# Designing a minibinder for an NLRP12-like protein

The target was NACHT, LRR and PYD domains-containing protein 12-like, possibly a single domain of it.

Target sequence: MLQMSEEPLDELNAMKYNTSYEGRRRLIPAVINCRKALFSGCNLSDQHCEIVSSALQSSNCVLRELDLSNNDLQDSGVKFISDGLKNPNCQLQILRY

Starting minibinder: PIRVFNEVEPDGTRYRLILDNDRGEITFLSRKPGRSTFDESPMTITRPLSDSEAIAFMRKLAQ

Co-folded model of the target and the binder:
């Protein structure tokens, strides 16, 4: 169980928390409370990218590294992430997709 | 991977460079003090840049 209100996680690896795509995808909102988030191959879509983008634009988000590789994010998903990276609040340093 | 670099000038001006070596793209962002959003200058590169080359390029653009 993630304890999002106490202190940020050093790493959130979706593979550690669930064997199903749905279970892993449900962790996407937790990216706001971790420094590194690994969601490679989680069957994510552009809808999940919109959630990630909103997190990146929040001043509460501490995320520094994000792996979204091996997901079919589509052009719209890439656009959501790109907008997040350009927000002044975004602290991300490394992104894979 | 995409790499993101940030610098702040003594006058408070903020710079960010978003480096996408895989797509051959750079986005240079600058924001004067008191502004809420970055001004955006996208460009393409013909070869991958190292982190140190990207930082040097960002500083040159900031001049």
């Amino acid at each position: 169980m993630l304890q999002m209100s106490e202190e940020p996680l050093d790493e959130l690896n979706a593979m550690k928390y669930n064997t199903s795509y749905e279970g892993r995808r449900r962790l996407i909102p937790a990216v706001i409370n971790c420094r590194k988030a690994l969601f490679s191959g989680c069957n994510l879509s552009d809808q999940h990218c919109e959630i990630v983008s909103s997190a990146l634009q929040s001043s509460n988000c501490v995320l520094r590294e994000l792996d979204l590789s091996n997901n079919d994010l589509q052009d719209s998903g890439v656009k959501f992430i790109s907008d997040g990276l350009k927000n002044p609040n975004c602290q991300l340093q490394i992104l894979r997709y | 991977p995409i790499r993101v670099f940030n610098e702040v000038e003594p006058d408070g001006t903020r710079y960010r460079l978003i480096l996408d070596n895989d797509r051959g793209e750079i986005t240079f962002l600058s924001r004067k003090p008191g502004r809420s959003t970055f001004d955006e200058s996208p460009m393409t590169i013909t070869r991958p840049l190292s982190d140190s080359e990207a930082i040097a390029f960002m500083r040159k653009l900031a001049q």

All structures and all effects of substitutions described here were computed, and none was measured.

## The first strand and the central arginine

The first candidate changed the binder's Ile2 to Trp and Phe38 to Ile. Ile2, in the first strand, lay against target Leu95 and Tyr97 and shared a backbone hydrogen bond with Leu95, while Phe38, in a loop, touched target Pro88. All told, this variant was predicted to bind far more weakly. It had no reliable placement on the target. Tryptophan may have been too bulky, or isoleucine a poor replacement for the ring, but the two effects could not be separated.

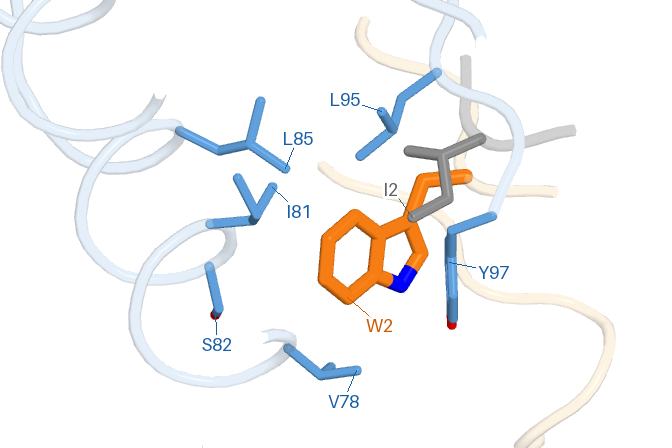
Ile2 to Trp near target Leu85, Leu95 and Tyr97, with the old side chain gray, the new one orange and target residues blue. In every panel, a dashed line is a polar contact in that particular model; the text counts only contacts that most of the models share.

The next candidate changed Pro1 to Met and Ser52 to Asn. Pro1 only grazed target Ile94, Leu95 and Arg96, and Ser52, in the binder's helix, had no persistent target contact. With both substitutions, the binder ranked above the starting design in predicted binding and became the current lead. Met1 settled against Ile94 and Arg96, while Asn52 stayed out of contact. The binder's Ile2 also reached target Leu85, Arg3 hydrogen-bonded to the Gln93 backbone, and Arg16 pressed against Cys90. Methionine's longer reach was a plausible cause, although it was not tested alone.

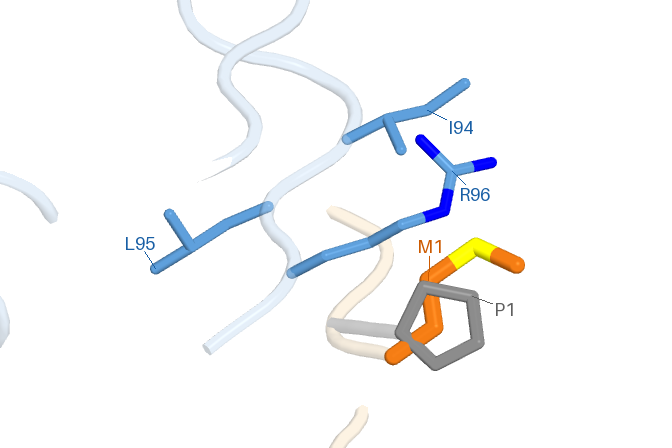
Pro1 to Met beside target Ile94, Leu95 and Arg96.

Ile2 to Met was then paired with Arg3 to Gln. In the current lead, Ile2 touched target Leu85, Leu95 and Tyr97, and Arg3 rested on Ile94 while bonding to the Gln93 backbone. The prediction flagged a large possible loss of affinity. No dependable complex emerged. Losing either isoleucine's strand-favoring branched shape or arginine's long, charged side chain could have loosened this strand.

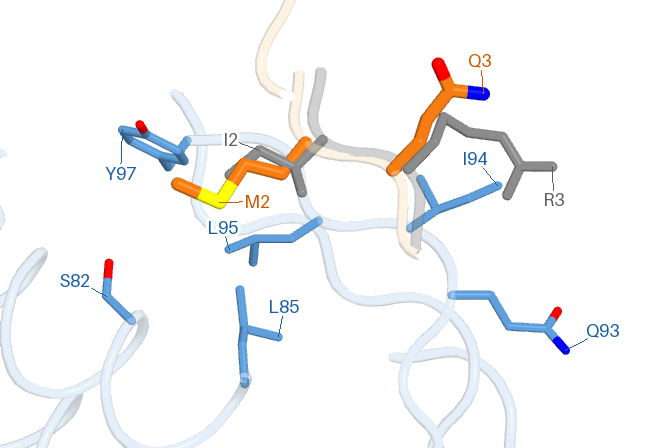
Ile2 to Met and Arg3 to Gln near target Leu85, Gln93, Ile94, Leu95 and Tyr97.

Arg16 to Glu came next. From the binder's second strand, Arg16 hydrogen-bonded to the backbone of target Leu85, Asn87, Pro88 and Cys90, where a helix gives way to a loop. Overall, this variant was expected to bind far more weakly, and its position on the target was uncertain. Arginine can donate hydrogen bonds to several carbonyl oxygens at once, whereas negatively charged glutamate would probably repel them.

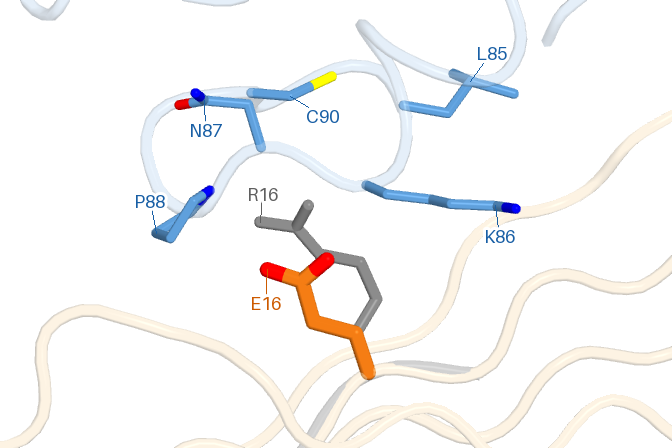
Arg16 to Glu, overlaid on the earlier design's pose, with target Leu85, Asn87, Pro88 and Cys90.

Another candidate changed Met1, which lay against target Ile94 and Arg96, to Tyr. With tyrosine, the binder fell below the current lead in predicted binding. Tyr1 touched the same two residues, so the contacts did not explain the drop. A flexible chain may simply have fitted this surface better than a rigid ring.

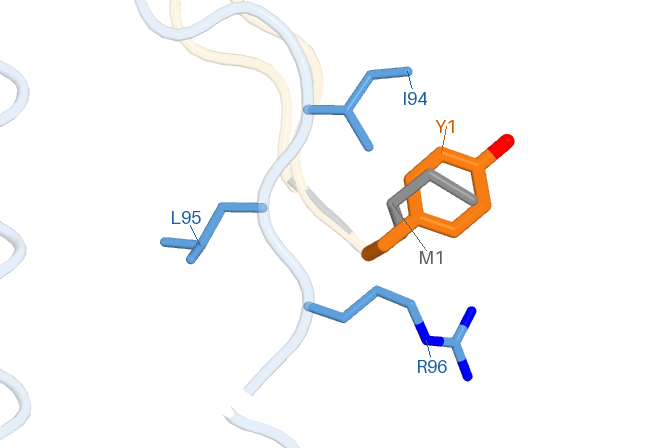
Met1 to Tyr beside target Ile94, Leu95 and Arg96.

Arg16 to Tyr placed an aromatic side chain at the position that bonded to the target backbone from Leu85 to Cys90. A large possible affinity loss was predicted, with no credible bound arrangement. Tyrosine brought no negative charge, which suggested that repulsion was not the whole story with glutamate. Its lone hydroxyl probably could not replace arginine's array of donors.

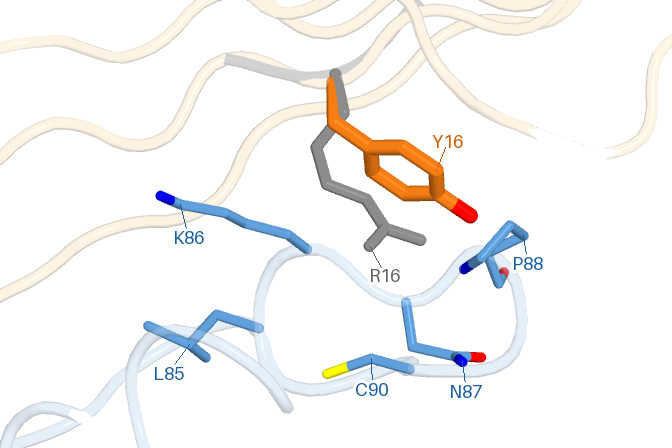
Arg16 to Tyr, overlaid on the earlier design's pose, with target Leu85, Asn87, Pro88 and Cys90.

## Around the target's Leu85 and Lys86

One candidate combined Ile18 to Val with Glu40 to Asp. Ile18, in the binder's second strand, touched target Leu85, and Glu40, in the fourth, leaned on target Lys86 and formed a salt bridge with it. Taken together, the substitutions gave far weaker predicted binding, and the variant could not be placed reliably. Each kept its chemical character but lost a carbon, so either or both may have fallen short of the target helix.

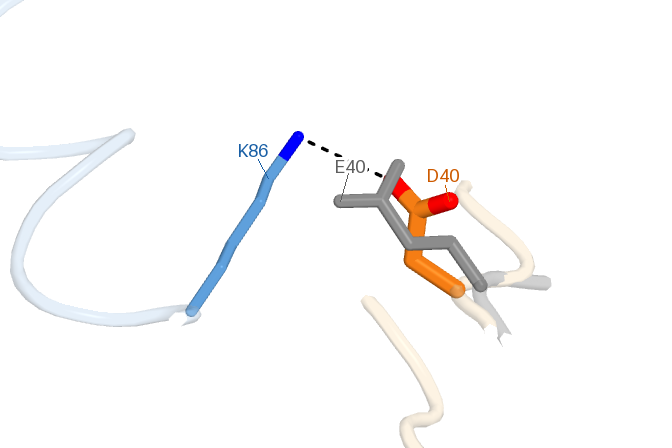
Glu40 to Asp beside target Lys86.

Leu29 to Tyr altered a third-strand residue that also rested against target Lys86. With this substitution, the binder was predicted to rank far below the current lead. No trustworthy interface remained. Leucine likely suited the hydrocarbon stem of the lysine, and a longer ring with a polar tip may have crowded it.

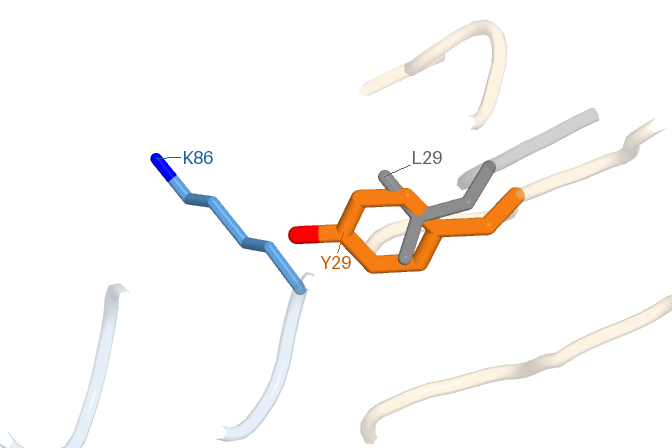
Leu29 to Tyr beside target Lys86.

Arg16 to Asp put a short acid in place of the arginine that held the backbone of target Leu85, Asn87, Pro88 and Cys90. The calculation flagged a large possible loss of affinity and gave no convincing complex. Like glutamate and tyrosine, aspartate lacked a positive charge and multiple hydrogen-bond donors, the likely common cause of all three results.

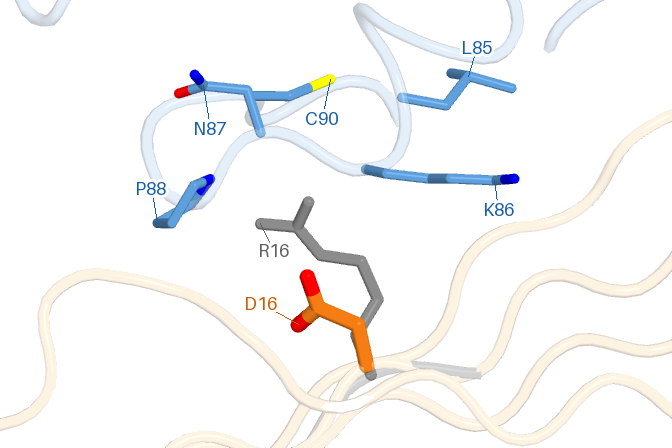
Arg16 to Asp, overlaid on the earlier design's pose, with target Leu85, Asn87, Pro88 and Cys90.

## The strand pairing and the binder's third strand

Val4 to Glu changed a first-strand residue that nestled against target Leu92 and Gln93 and shared a backbone hydrogen bond with Gln93. All told, the variant was predicted to bind far more weakly, with no settled position on the target. Valine is compact, nonpolar and well suited to strands. Glutamate probably forced a charge against Leu92 and disturbed the pairing of the two backbones.

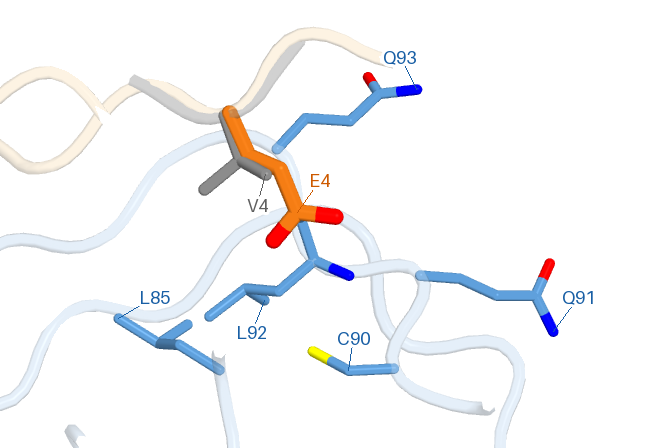
Val4 to Glu, overlaid on the earlier design's pose, near target Leu85, Leu92 and Gln93.

Ile26 to Ala shortened a third-strand residue that had no lasting contact with the target. With alanine, the binder ranked higher in predicted binding and became the current lead. Ala26 made no steady contact either, and the binder's Arg16 lost its packing against target Cys90 while keeping its hydrogen bonds. The contacts did not account for the gain, which may have come from an adjustment within the binder's fold.

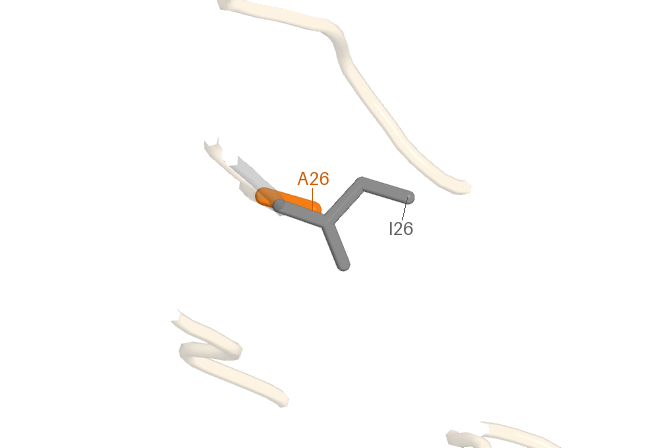
Ile26 to Ala, with no target residue close enough to be drawn.

Farther along that strand, Arg31, which touched target Pro88, was changed to Met. The prediction pointed to a large possible gain in affinity, and this candidate became the current lead. Met31 kept the contact, and the binder's Arg14 now also lay against Pro88. An uncharged side chain likely suited the nonpolar proline ring better, and removing a nearby positive charge may have let Arg14 move in.

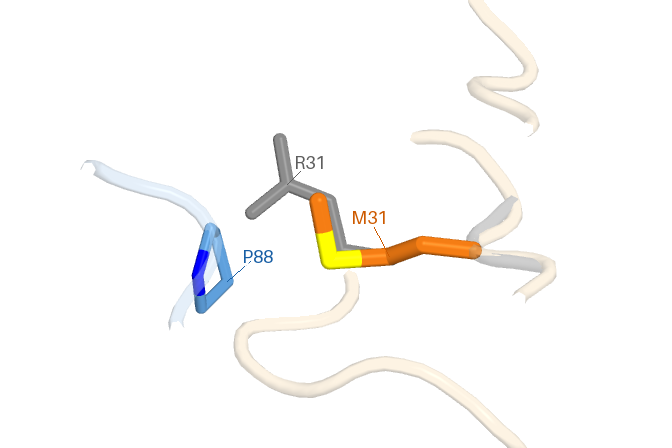
Arg31 to Met beside target Pro88.

## The target's Lys86, Pro88 and nearby strand

Glu40 to Lys reversed the charge of the binder's salt-bridge partner for target Lys86. Overall, the variant was expected to bind about as well as the current lead, which was retained. Lys40 still leaned on Lys86, without the salt bridge. New contacts joined binder Ile2 to target Leu85 and binder Ile18 to Lys86, and binder Asp20 hydrogen-bonded to Tyr97. The salt bridge thus seemed dispensable, although these additions may have offset its loss.

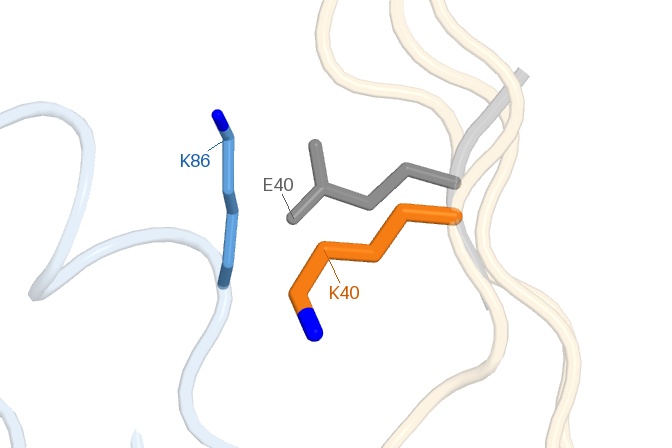
Glu40 to Lys beside target Lys86.

Phe38 to Trp enlarged the loop residue that touched target Pro88. With tryptophan, the binder ranked below the current lead in predicted binding. Trp38 kept that contact and hydrogen-bonded to the Lys86 backbone, while binder Ile2 reached Leu85 and binder Arg23 bonded to Tyr97. These added contacts did not explain the decline, though the larger ring may have fitted awkwardly.

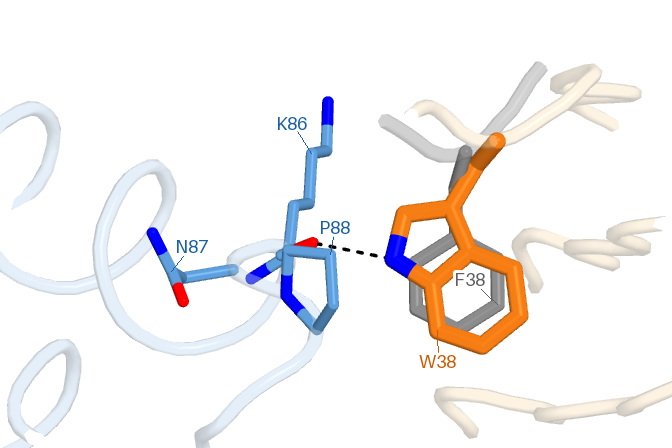
Phe38 to Trp near target Lys86, Asn87 and Pro88.

Val4 to Tyr was then combined with Phe38 to Tyr, altering the residues that met target Leu92 and Gln93 and target Pro88, respectively. A large possible affinity loss was flagged, and no reliable complex was predicted. Tyr4 may have been too large for the space valine filled, but both positions had been sensitive to single substitutions, so neither could be singled out.

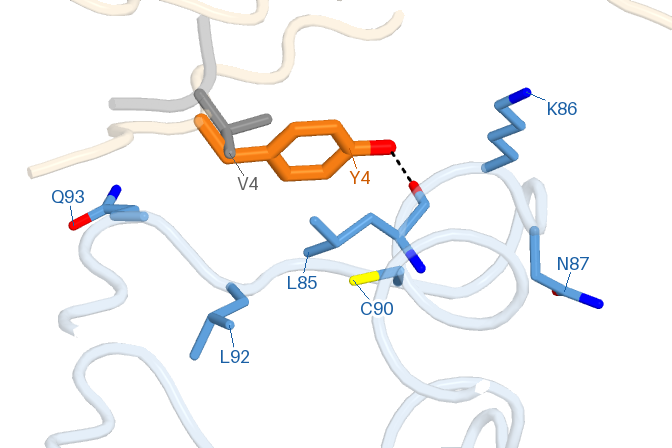
Val4 to Tyr near target Leu85, Leu92 and Gln93.

Ile2 to Phe introduced a ring where the binder touched target Leu95 and Tyr97. All told, predicted binding was about the same, and the current lead stood. Phe2 kept those contacts and the backbone bond to Leu95, and also reached target Val78, Ile81 and Leu85. Binder Val4 gained contact with Leu85, Ile18 with Lys86, and Asp20 bonded to Tyr97. This nonpolar patch apparently had room for a ring, but the contacts did not reveal why filling it brought no gain.

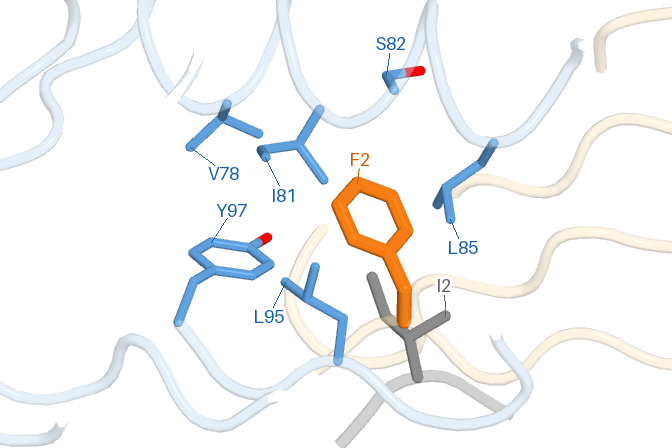
Ile2 to Phe near target Val78, Ile81, Leu85, Leu95 and Tyr97.

## The interface as a whole

The best design carried Pro1 to Met, Ile26 to Ala, Arg31 to Met and Ser52 to Asn. It ranked far above the start in predicted binding, with a confidently modelled interface.

Final sequence: MIRVFNEVEPDGTRYRLILDNDRGEATFLSMKPGRSTFDESPMTITRPLSDNEAIAFMRKLAQ

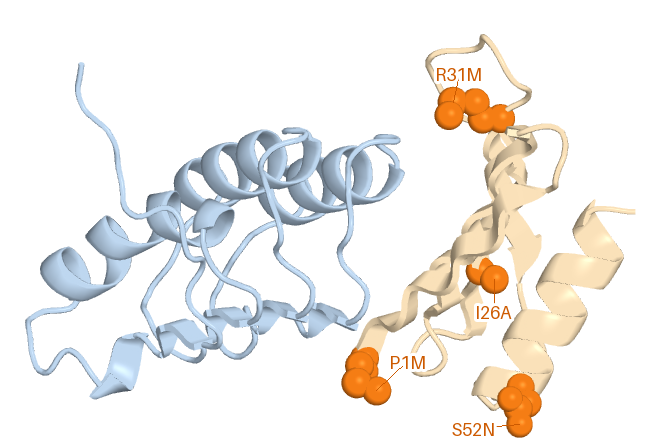
The final complex, with the target pale blue, the binder pale orange and side chains that differ from the start shown as orange spheres.

The predictions favored a binder whose first strand paired with the target backbone at Gln93 and Leu95. Along that strand, they favored flexible methionine over tyrosine at position 1, isoleucine or phenylalanine at 2, and compact valine rather than an acid at 4. Arg3 stayed against target Ile94, though it was never tested alone. Arg16, bonded to the target backbone at the helix end and adjoining loop, tolerated none of the replacements tried.

Around target Pro88, the predictions favored nonpolar Met31 and Phe38, joined by Arg14, which both touched the proline and bonded to its backbone. Binder Ile18 and Leu29 covered target Leu85 and Lys86, and position 40 accepted a long side chain of either charge. Away from the target, alanine was preferred to isoleucine at 26.

The predictions argued against replacing Arg16, placing larger rings at 1, 29 or 38, and shortening 18 and 40 together. Additional contacts alone were no assurance of stronger predicted binding.